Client: The target is the FAD assembly factor SdhE from Alphaproteobacteria: MINYKNNLKKKILFRLIYTGTKESDILFKKYFINKIEDFNLEELNTIIQILSEFSDTEILSLLKKETINNKYDSFINKIIEK

The starting nanobody, numbered sequentially along its chain, is: QVQLVESGGGLVQPGGSLRLSCAASRSNISNYLVGWYRQAPGKERESVASHLSPGLTFYADSVKGRFTISRDNAKNTVYLQMNSLKPEDTAVYYCTTLENNSDDPSWGQGTQVTVSS

This is the structural model for those sequences.
């Protein structure tokens, strides 16, 4: 359980390093990387699903509220408001 | 500490293909996170491809459908197959690995890819 959760955290951190723009590096650090220790297992799994389904550009658009995804909208709003 | 050596870069015409190799030594990397990053002059370093677990592979939008990351655990080597190359793909390409028990990724020295007529 603990090793699995830590493995998810490392996958997320590894995936989000160096996104190719300063804006995405800043926002992914703000909303995912800086909060990585605060996510529970369900939230970490949701982040993994988002990373598997979307590109960095698409994720940035979701975080900026330029696009909305019905499946993840509630989760995205939760991350942004915290 | 793992050592990473990239090879396979070079000069290629637009539309061409290259296969980059990243040979690992001093540690077996079969359970490590692996990725390819690139940096063009005057630009930020960006993730190109990452293999996080079976069935969980990322590609940058700019390379989807053209590039494929793979690994050969018997050879302790990671590959990046690059097809339909464009001038915009010109960059130094870096192999990166992360051990599950480490907070610091390992990086190779990089290999230059130049796509030009």
């Amino acid at each position: 359980m603990i090793n699995y959760k830590n493995n998810l955290k490392k996958k997320i951190l590894f995936r989000l390093i160096y996104t190719g723009t300063k804006e995405s590096d800043i926002l992914f650090k703000k909303y995912f990387i800086n909060k990585i220790e605060d996510f529970n297992l369900e939230e970490l799994n949701t982040i993994i699903q988002i990373l598997s389904e979307f590109s960095d550009t698409e994720i940035l658009s979701l975080l900026k509220k330029e696009t909305i995804n019905n499946k993840y909208d509630s989760f995205i709003n939760k991350i942004i408001e915290k | 500490q793992v050592q990473l050596v990239e090879s396979g870069g070079g000069l290629v015409q637009p539309g061409g293909s290259l296969r980059l190799s990243c040979a690992a030594s001093r540690s077996n990397i079969s359970n490590y996170l692996v990725g390819w990053y690139r940096q063009a002059p005057g630009k930020e370093r960006e993730s190109v491809a990452s293999h996080l677990s079976p069935g969980l592979t990322f590609y940058a939008d700019s390379v989807k459908g053209r590039f494929t990351i793979s690994r050969d655990n018997a050879k302790n080597t990671v590959y990046l197959q690059m097809n339909s190359l464009k001038p915009e793909d010109t960059a130094v390409y870096y192999c990166t690995t992360l051990e599950n028990n480490s907070d610091d990724p390992s990086w190779g020295q990089g290999t230059q890819v130049t796509v030009s007529s």

Consultant: All structures and outcomes here are computed predictions, with nothing measured in a lab.

Client: What does Asn100Asp/Ser102Glu do in the nanobody's CDR3?

Consultant: It is predicted to be tolerated, with about the same rank, so the start remains the working design. Asn100 only grazes the target's Asn7 and Lys10, whereas Asp100 hydrogen bonds to Lys10 through its backbone. Glu102 keeps the backbone bond that Ser102 makes to that lysine. Acids might be expected to suit a lysine, but these bonds don't require an acidic side chain.

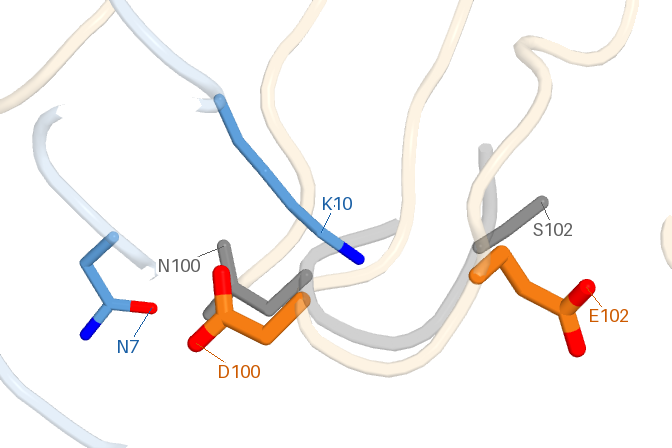
Asn100Asp/Ser102Glu near the target's Asn7 and Lys10, with old side chains in gray, new ones in orange and target residues in blue. These views use one predicted model apiece and draw its polar contacts as dashes; the text goes by what most predictions agree on, which may be fewer bonds.

Client: How about Ser53Tyr/Leu98Phe, in CDR2 and CDR3?

Consultant: That design ranks lower and is dropped. Ser53 brushes the target's Lys11, and Leu98 rests against its Phe14. With both enlarged to aromatic rings, no reliable pose emerges. Crowding is possible, but I can't say which ring is responsible.

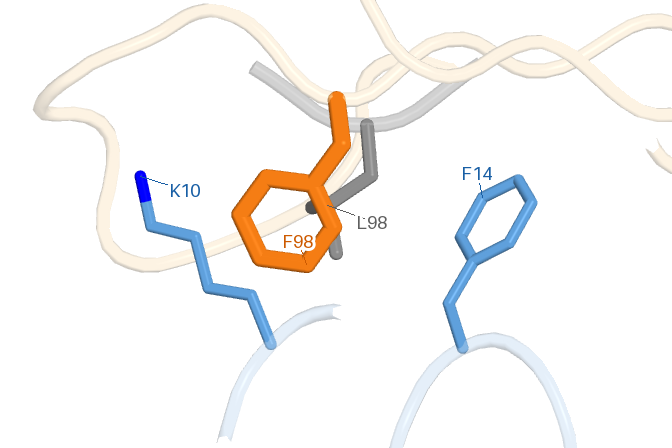
Leu98Phe beside the target's Lys10 and Phe14.

Client: And Leu33Asn/Pro105Ala?

Consultant: It ranks far lower. Leu33 in CDR1 lies against the target's Lys10, Lys11 and Phe14, while Pro105 in CDR3 hardly reaches its Ile17. The variant has no dependable pose. A polar amide probably suits the ring and the lysines' hydrocarbon stems less well than leucine, though losing the proline could also loosen CDR3.

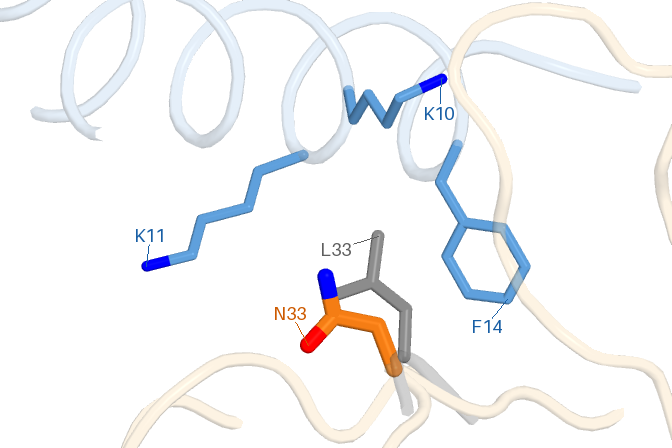
Leu33Asn laid onto the earlier design's pose, with the target's Lys10, Lys11 and Phe14.

Client: What happens with Asn28Asp in CDR1?

Consultant: The rank is essentially unchanged, and the working design stays. Neither side chain holds a lasting contact with the target, so the added charge has no obvious partner. Elsewhere, the binder's Asn100 gains a backbone hydrogen bond to the target's Lys10, without apparent benefit.

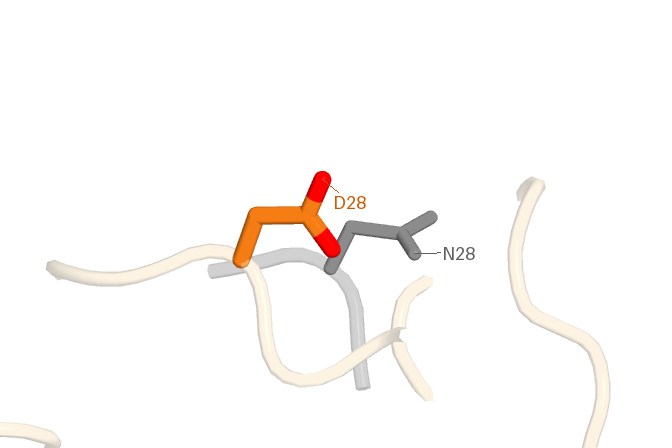
Asn28Asp, with no target residue close enough to draw.

Client: How does Leu56Val/Leu98Gln fare?

Consultant: The pair is predicted to be damaging. Leu56 in CDR2 leans on the target's Ile48, and Leu98 on its Phe14, but the variant can't be placed with confidence. Valine shortens one hydrophobic side chain and glutamine makes the other polar, so either could cost packing.

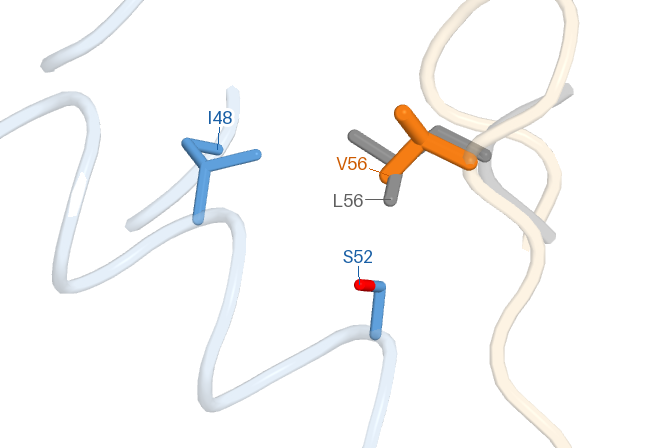
Leu56Val near the target's Ile48 and Ser52.

Client: What about Pro54Val in CDR2?

Consultant: It is predicted to be tolerated, with no real gain, so the proline stays. Position 54 has no steady contact with the target before or after, and the loop seems able to do without proline's rigidity.

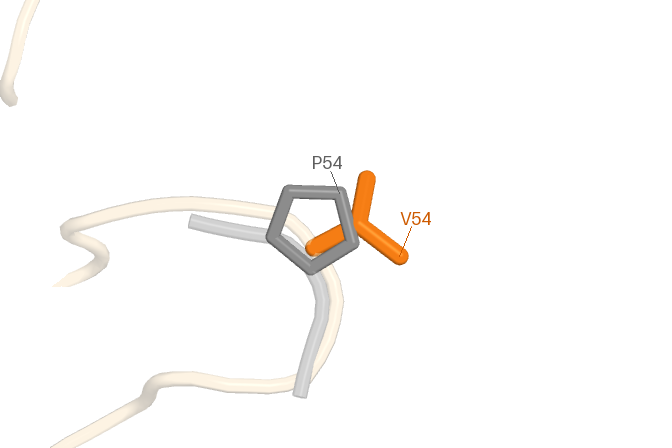
Pro54Val, with no target residue within drawing range.

Client: Suppose the mutations are Leu33Asp/Ser53Asp?

Consultant: The design ranks lower. Leu33 packs against the target's Lys10, Lys11 and Phe14, and Ser53 skims Lys11. With the aspartates, the pose becomes uncertain. As with asparagine at 33, I suspect a polar group replaces hydrophobic packing poorly, even with lysines nearby, but both designs carry a second mutation.

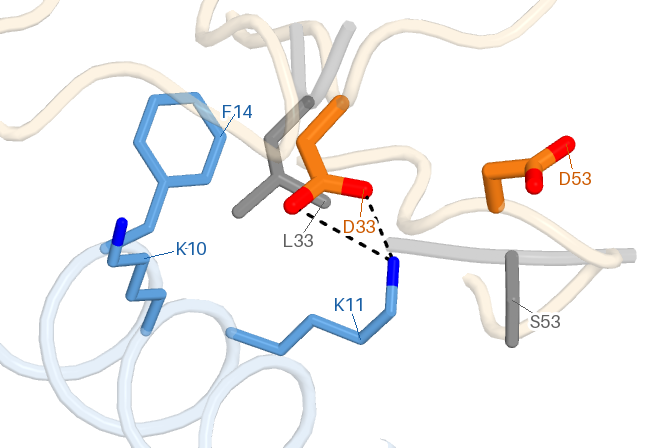
Leu33Asp/Ser53Asp with the target's Lys10, Lys11 and Phe14.

Client: And Leu52Glu alone?

Consultant: This one is predicted to be damaging. Leu52 in CDR2 nestles among the target's Lys11, Phe14 and Arg15, and the glutamate version yields no trustworthy pose. Despite the positive neighbors, the site appears to favor a nonpolar side chain against the ring and the long lysine and arginine stems.

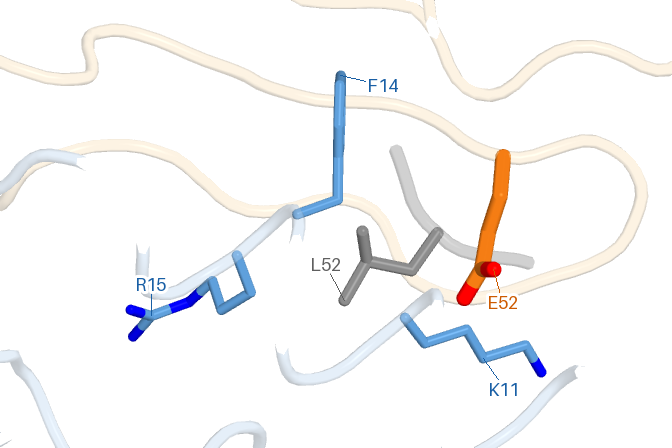
Leu52Glu among the target's Lys11, Phe14 and Arg15.

Client: What comes of Leu33Ile/Leu98Trp?

Consultant: It ranks higher and becomes the working design. Ile33 keeps leucine's contacts with the target's Lys10, Lys11 and Phe14. Where Leu98 packs only on Phe14, Trp98 also covers Lys10 and Leu13. The binder's Tyr37 and Ser50 now pack on Phe14 too, and its Glu46 meets the target's Gly20. Its Leu56 lets go of the target's Ile48, and its Asp103 loses a salt bridge to Lys10.

Broader coverage of the helix by tryptophan is a plausible explanation, although the mutations aren't separated. The earlier design with Phe98 ranks lower, so an aromatic ring there is no guarantee.

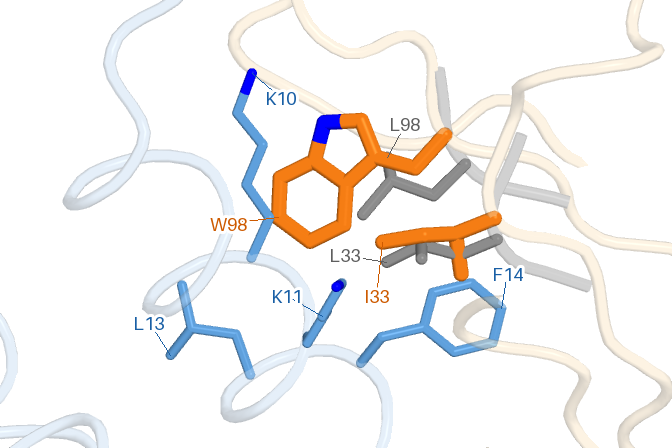
Leu33Ile/Leu98Trp against the target's Lys10, Lys11, Leu13 and Phe14.

Client: On that background, what does Gly35Asp/Glu99Gln do?

Consultant: The prediction is that it's severely damaging. Gly35 in CDR1 just touches the target's Phe14, and Glu99 in CDR3 just touches its Lys10. No convincing pose remains after the swap. Aspartate may force bulk and charge into a tight space beside the ring, while glutamine removes a negative charge near the lysine.

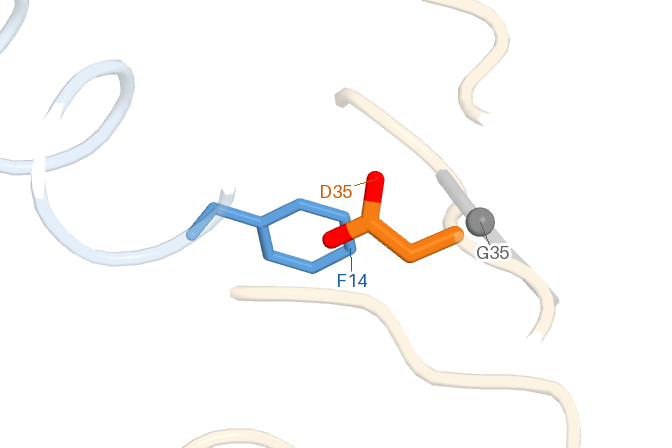
Gly35Asp laid onto the earlier design's pose, beside the target's Phe14.

Client: How about Ser50Val in CDR2?

Consultant: It ranks lower, so serine stays. Both residues pack on the target's Phe14, but the framework's bonding shifts. The binder's Ser47 gains a hydrogen bond to the backbone of the target's Tyr18, while its Arg45 loses a backbone-to-backbone bond with the target's Gly20. The branched valine may nudge the binder out of position, so extra hydrophobicity near Phe14 doesn't automatically help.

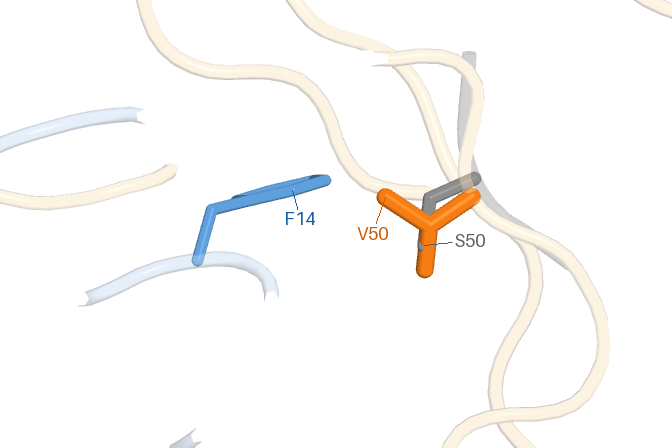
Ser50Val against the target's Phe14.

Client: And Asn100Asp by itself?

Consultant: Here it is predicted to be advantageous, and it joins the working design. Asn100 hydrogen bonds to the target's Asn7 and, through its backbone, to Lys10. Asp100 keeps only the backbone bond, so the contacts don't explain the gain. General attraction to the lysine-rich helix might, but the same mutation made with Ser102Glu in the starting design is neutral, so context seems to matter.

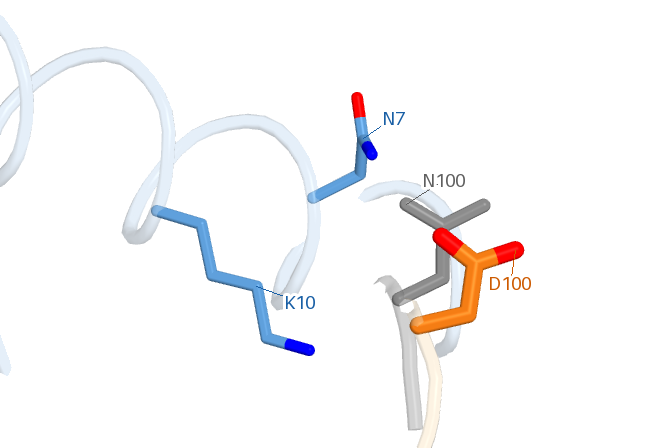
Asn100Asp near the target's Asn7 and Lys10.

Client: What about Leu52Phe/Thr96Ala?

Consultant: That ranks much lower. In the working design Leu52 packs on the target's Lys11 and Phe14, whereas Phe52 leaves both for Arg15. Ala96 in CDR3 still touches Phe14 as threonine does, with less bulk, and the binder's Glu46 loses the target's Thr19. Either mutation could erode the fit around Phe14.

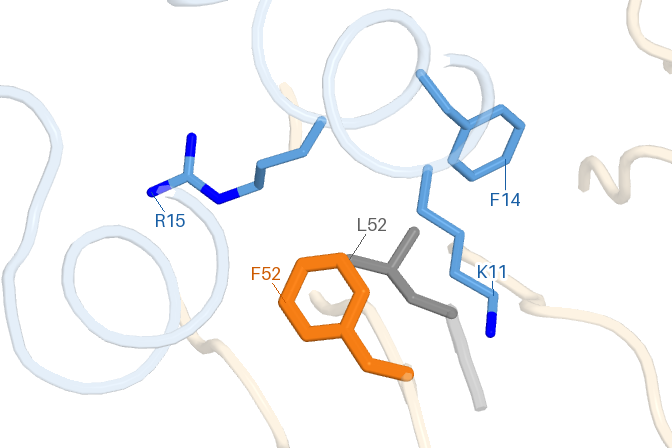
Leu52Phe with the target's Lys11, Phe14 and Arg15.

Client: How does Phe58His/Asp100Tyr compare?

Consultant: It is predicted to be strongly damaging. Phe58 in CDR2 packs on the target's Arg15 and Asp56. His58 stays on Arg15 and adds a hydrogen bond to it, but leaves Asp56. Tyr100 keeps the backbone bond to the target's Lys10 and packs on its Asn7, while the binder's Glu46 again loses the target's Thr19. The new contacts may not make up for a more polar residue at 58 or the missing charge at 100.

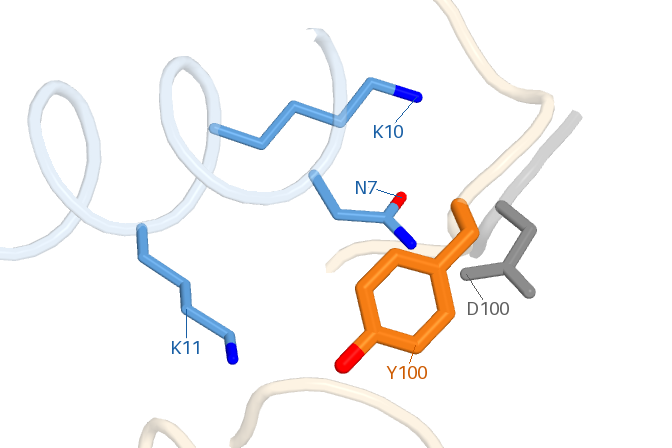
Asp100Tyr near the target's Asn7, Lys10 and Lys11.

Client: And Phe58Leu/Ser102Glu?

Consultant: This design ranks higher, and both mutations carry forward. Leu58 keeps the target's Arg15 and trades Asp56 for Leu51 and Ser52. Glu102 preserves serine's backbone bond to the target's Lys10. The binder's Asp61 gains packing on the target's Ser55, while its Leu56 comes off Ser52. A flexible aliphatic side chain may fit the helix around Leu51 better than a flat ring, though the added negative charge could also contribute.

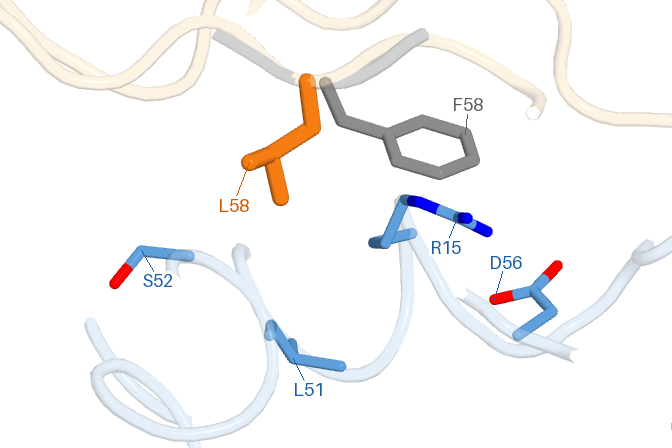
Phe58Leu with the target's Arg15, Leu51, Ser52 and Asp56.

Client: What does Thr57Ile/Asp103Glu do?

Consultant: It is predicted to be advantageous and becomes the working design. Neither position 57 in CDR2 nor 103 in CDR3 touches the target steadily, before or after. The neighboring Leu56 does regain its packing on the target's Ile48. A subtle change in loop shape is possible, but the contacts leave the cause open.

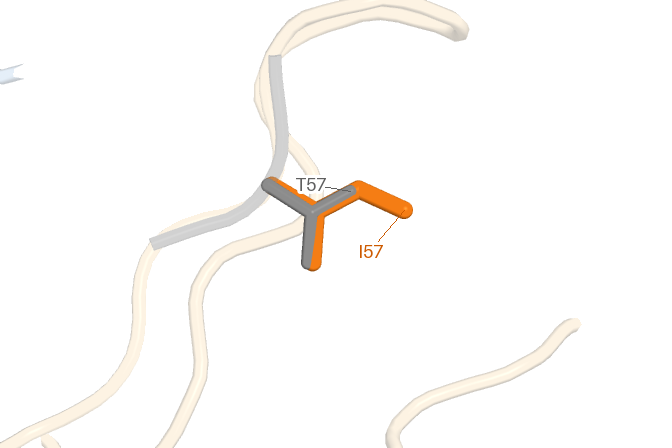
Thr57Ile, with no target residue near enough to show.

Client: What about Gly35Leu/Leu52Asp?

Consultant: It ranks far lower and isn't kept. Gly35 sits at the edge of the target's Phe14, and Leu52 packs on that ring and the target's Lys11. The variant has no credible pose. Aspartate at 52 echoes the damaging glutamate, and leucine at 35 may simply lack room, though its share is unknown.

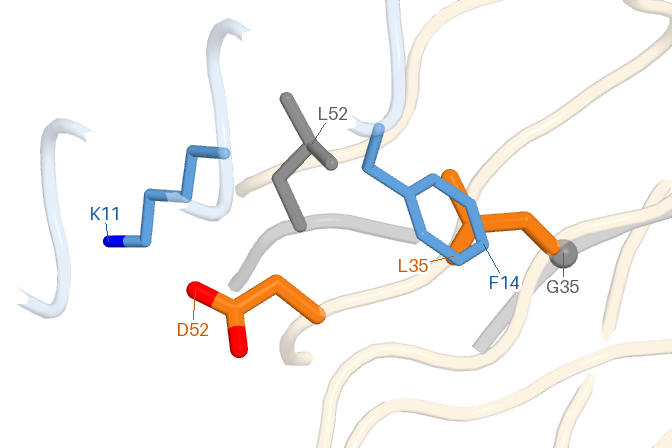
Gly35Leu/Leu52Asp laid onto the earlier design's pose, with the target's Lys11 and Phe14.

Client: Which design is best overall?

Consultant: The one carrying Leu33Ile/Thr57Ile/Phe58Leu/Leu98Trp/Asn100Asp/Ser102Glu/Asp103Glu. It ranks far higher than the start, and its interface is predicted with confidence.

Its sequence is: QVQLVESGGGLVQPGGSLRLSCAASRSNISNYIVGWYRQAPGKERESVASHLSPGLILYADSVKGRFTISRDNAKNTVYLQMNSLKPEDTAVYYCTTWEDNEEDPSWGQGTQVTVSS

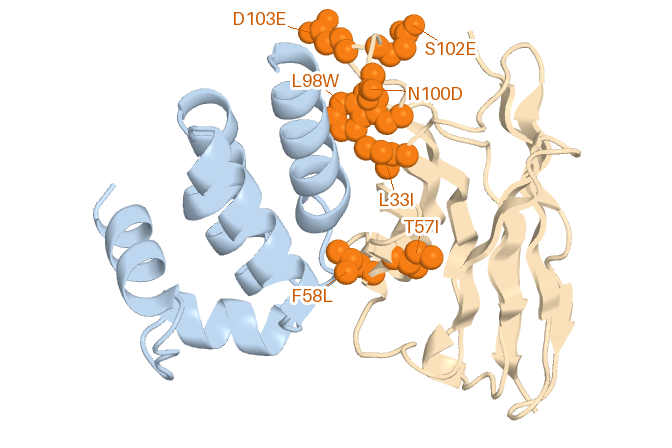
The whole final complex, with the target in pale blue, the binder in pale orange and side chains that differ from the start as orange spheres.

Client: So what does this target want from a binder?

Consultant: The predictions favor a close, mostly nonpolar fit around the target's Phe14 and the stems of Lys10 and Lys11. That means aliphatic residues at binder positions 33 and 52, tryptophan at 98, and small residues at 35 and 50, with Tyr37 and Thr96 completing the enclosure. Leucines at 56 and 58 extend the packing to the target's Ile48, Leu51 and Arg15.

The framework holds the target's loop from Tyr18 to Lys22. The binder's Arg45 and Ser47 make backbone hydrogen bonds there, with packing from Glu44, Glu46 and Trp107, though none of these is varied. In CDR3, the favored design has acidic residues at 99, 100 and 102, which bond to the target's Lys10 through their backbones, and Asp100 again reaches the target's Asn7.

The clearest things to avoid, each shown by a single mutation, are glutamate at 52 and valine at 50. Paired mutations also caution against polar residues at 33, a ring at 52 and larger side chains at 35. Negative charge appears to suit the CDR3 rim, while the patch around Phe14 favors snug packing.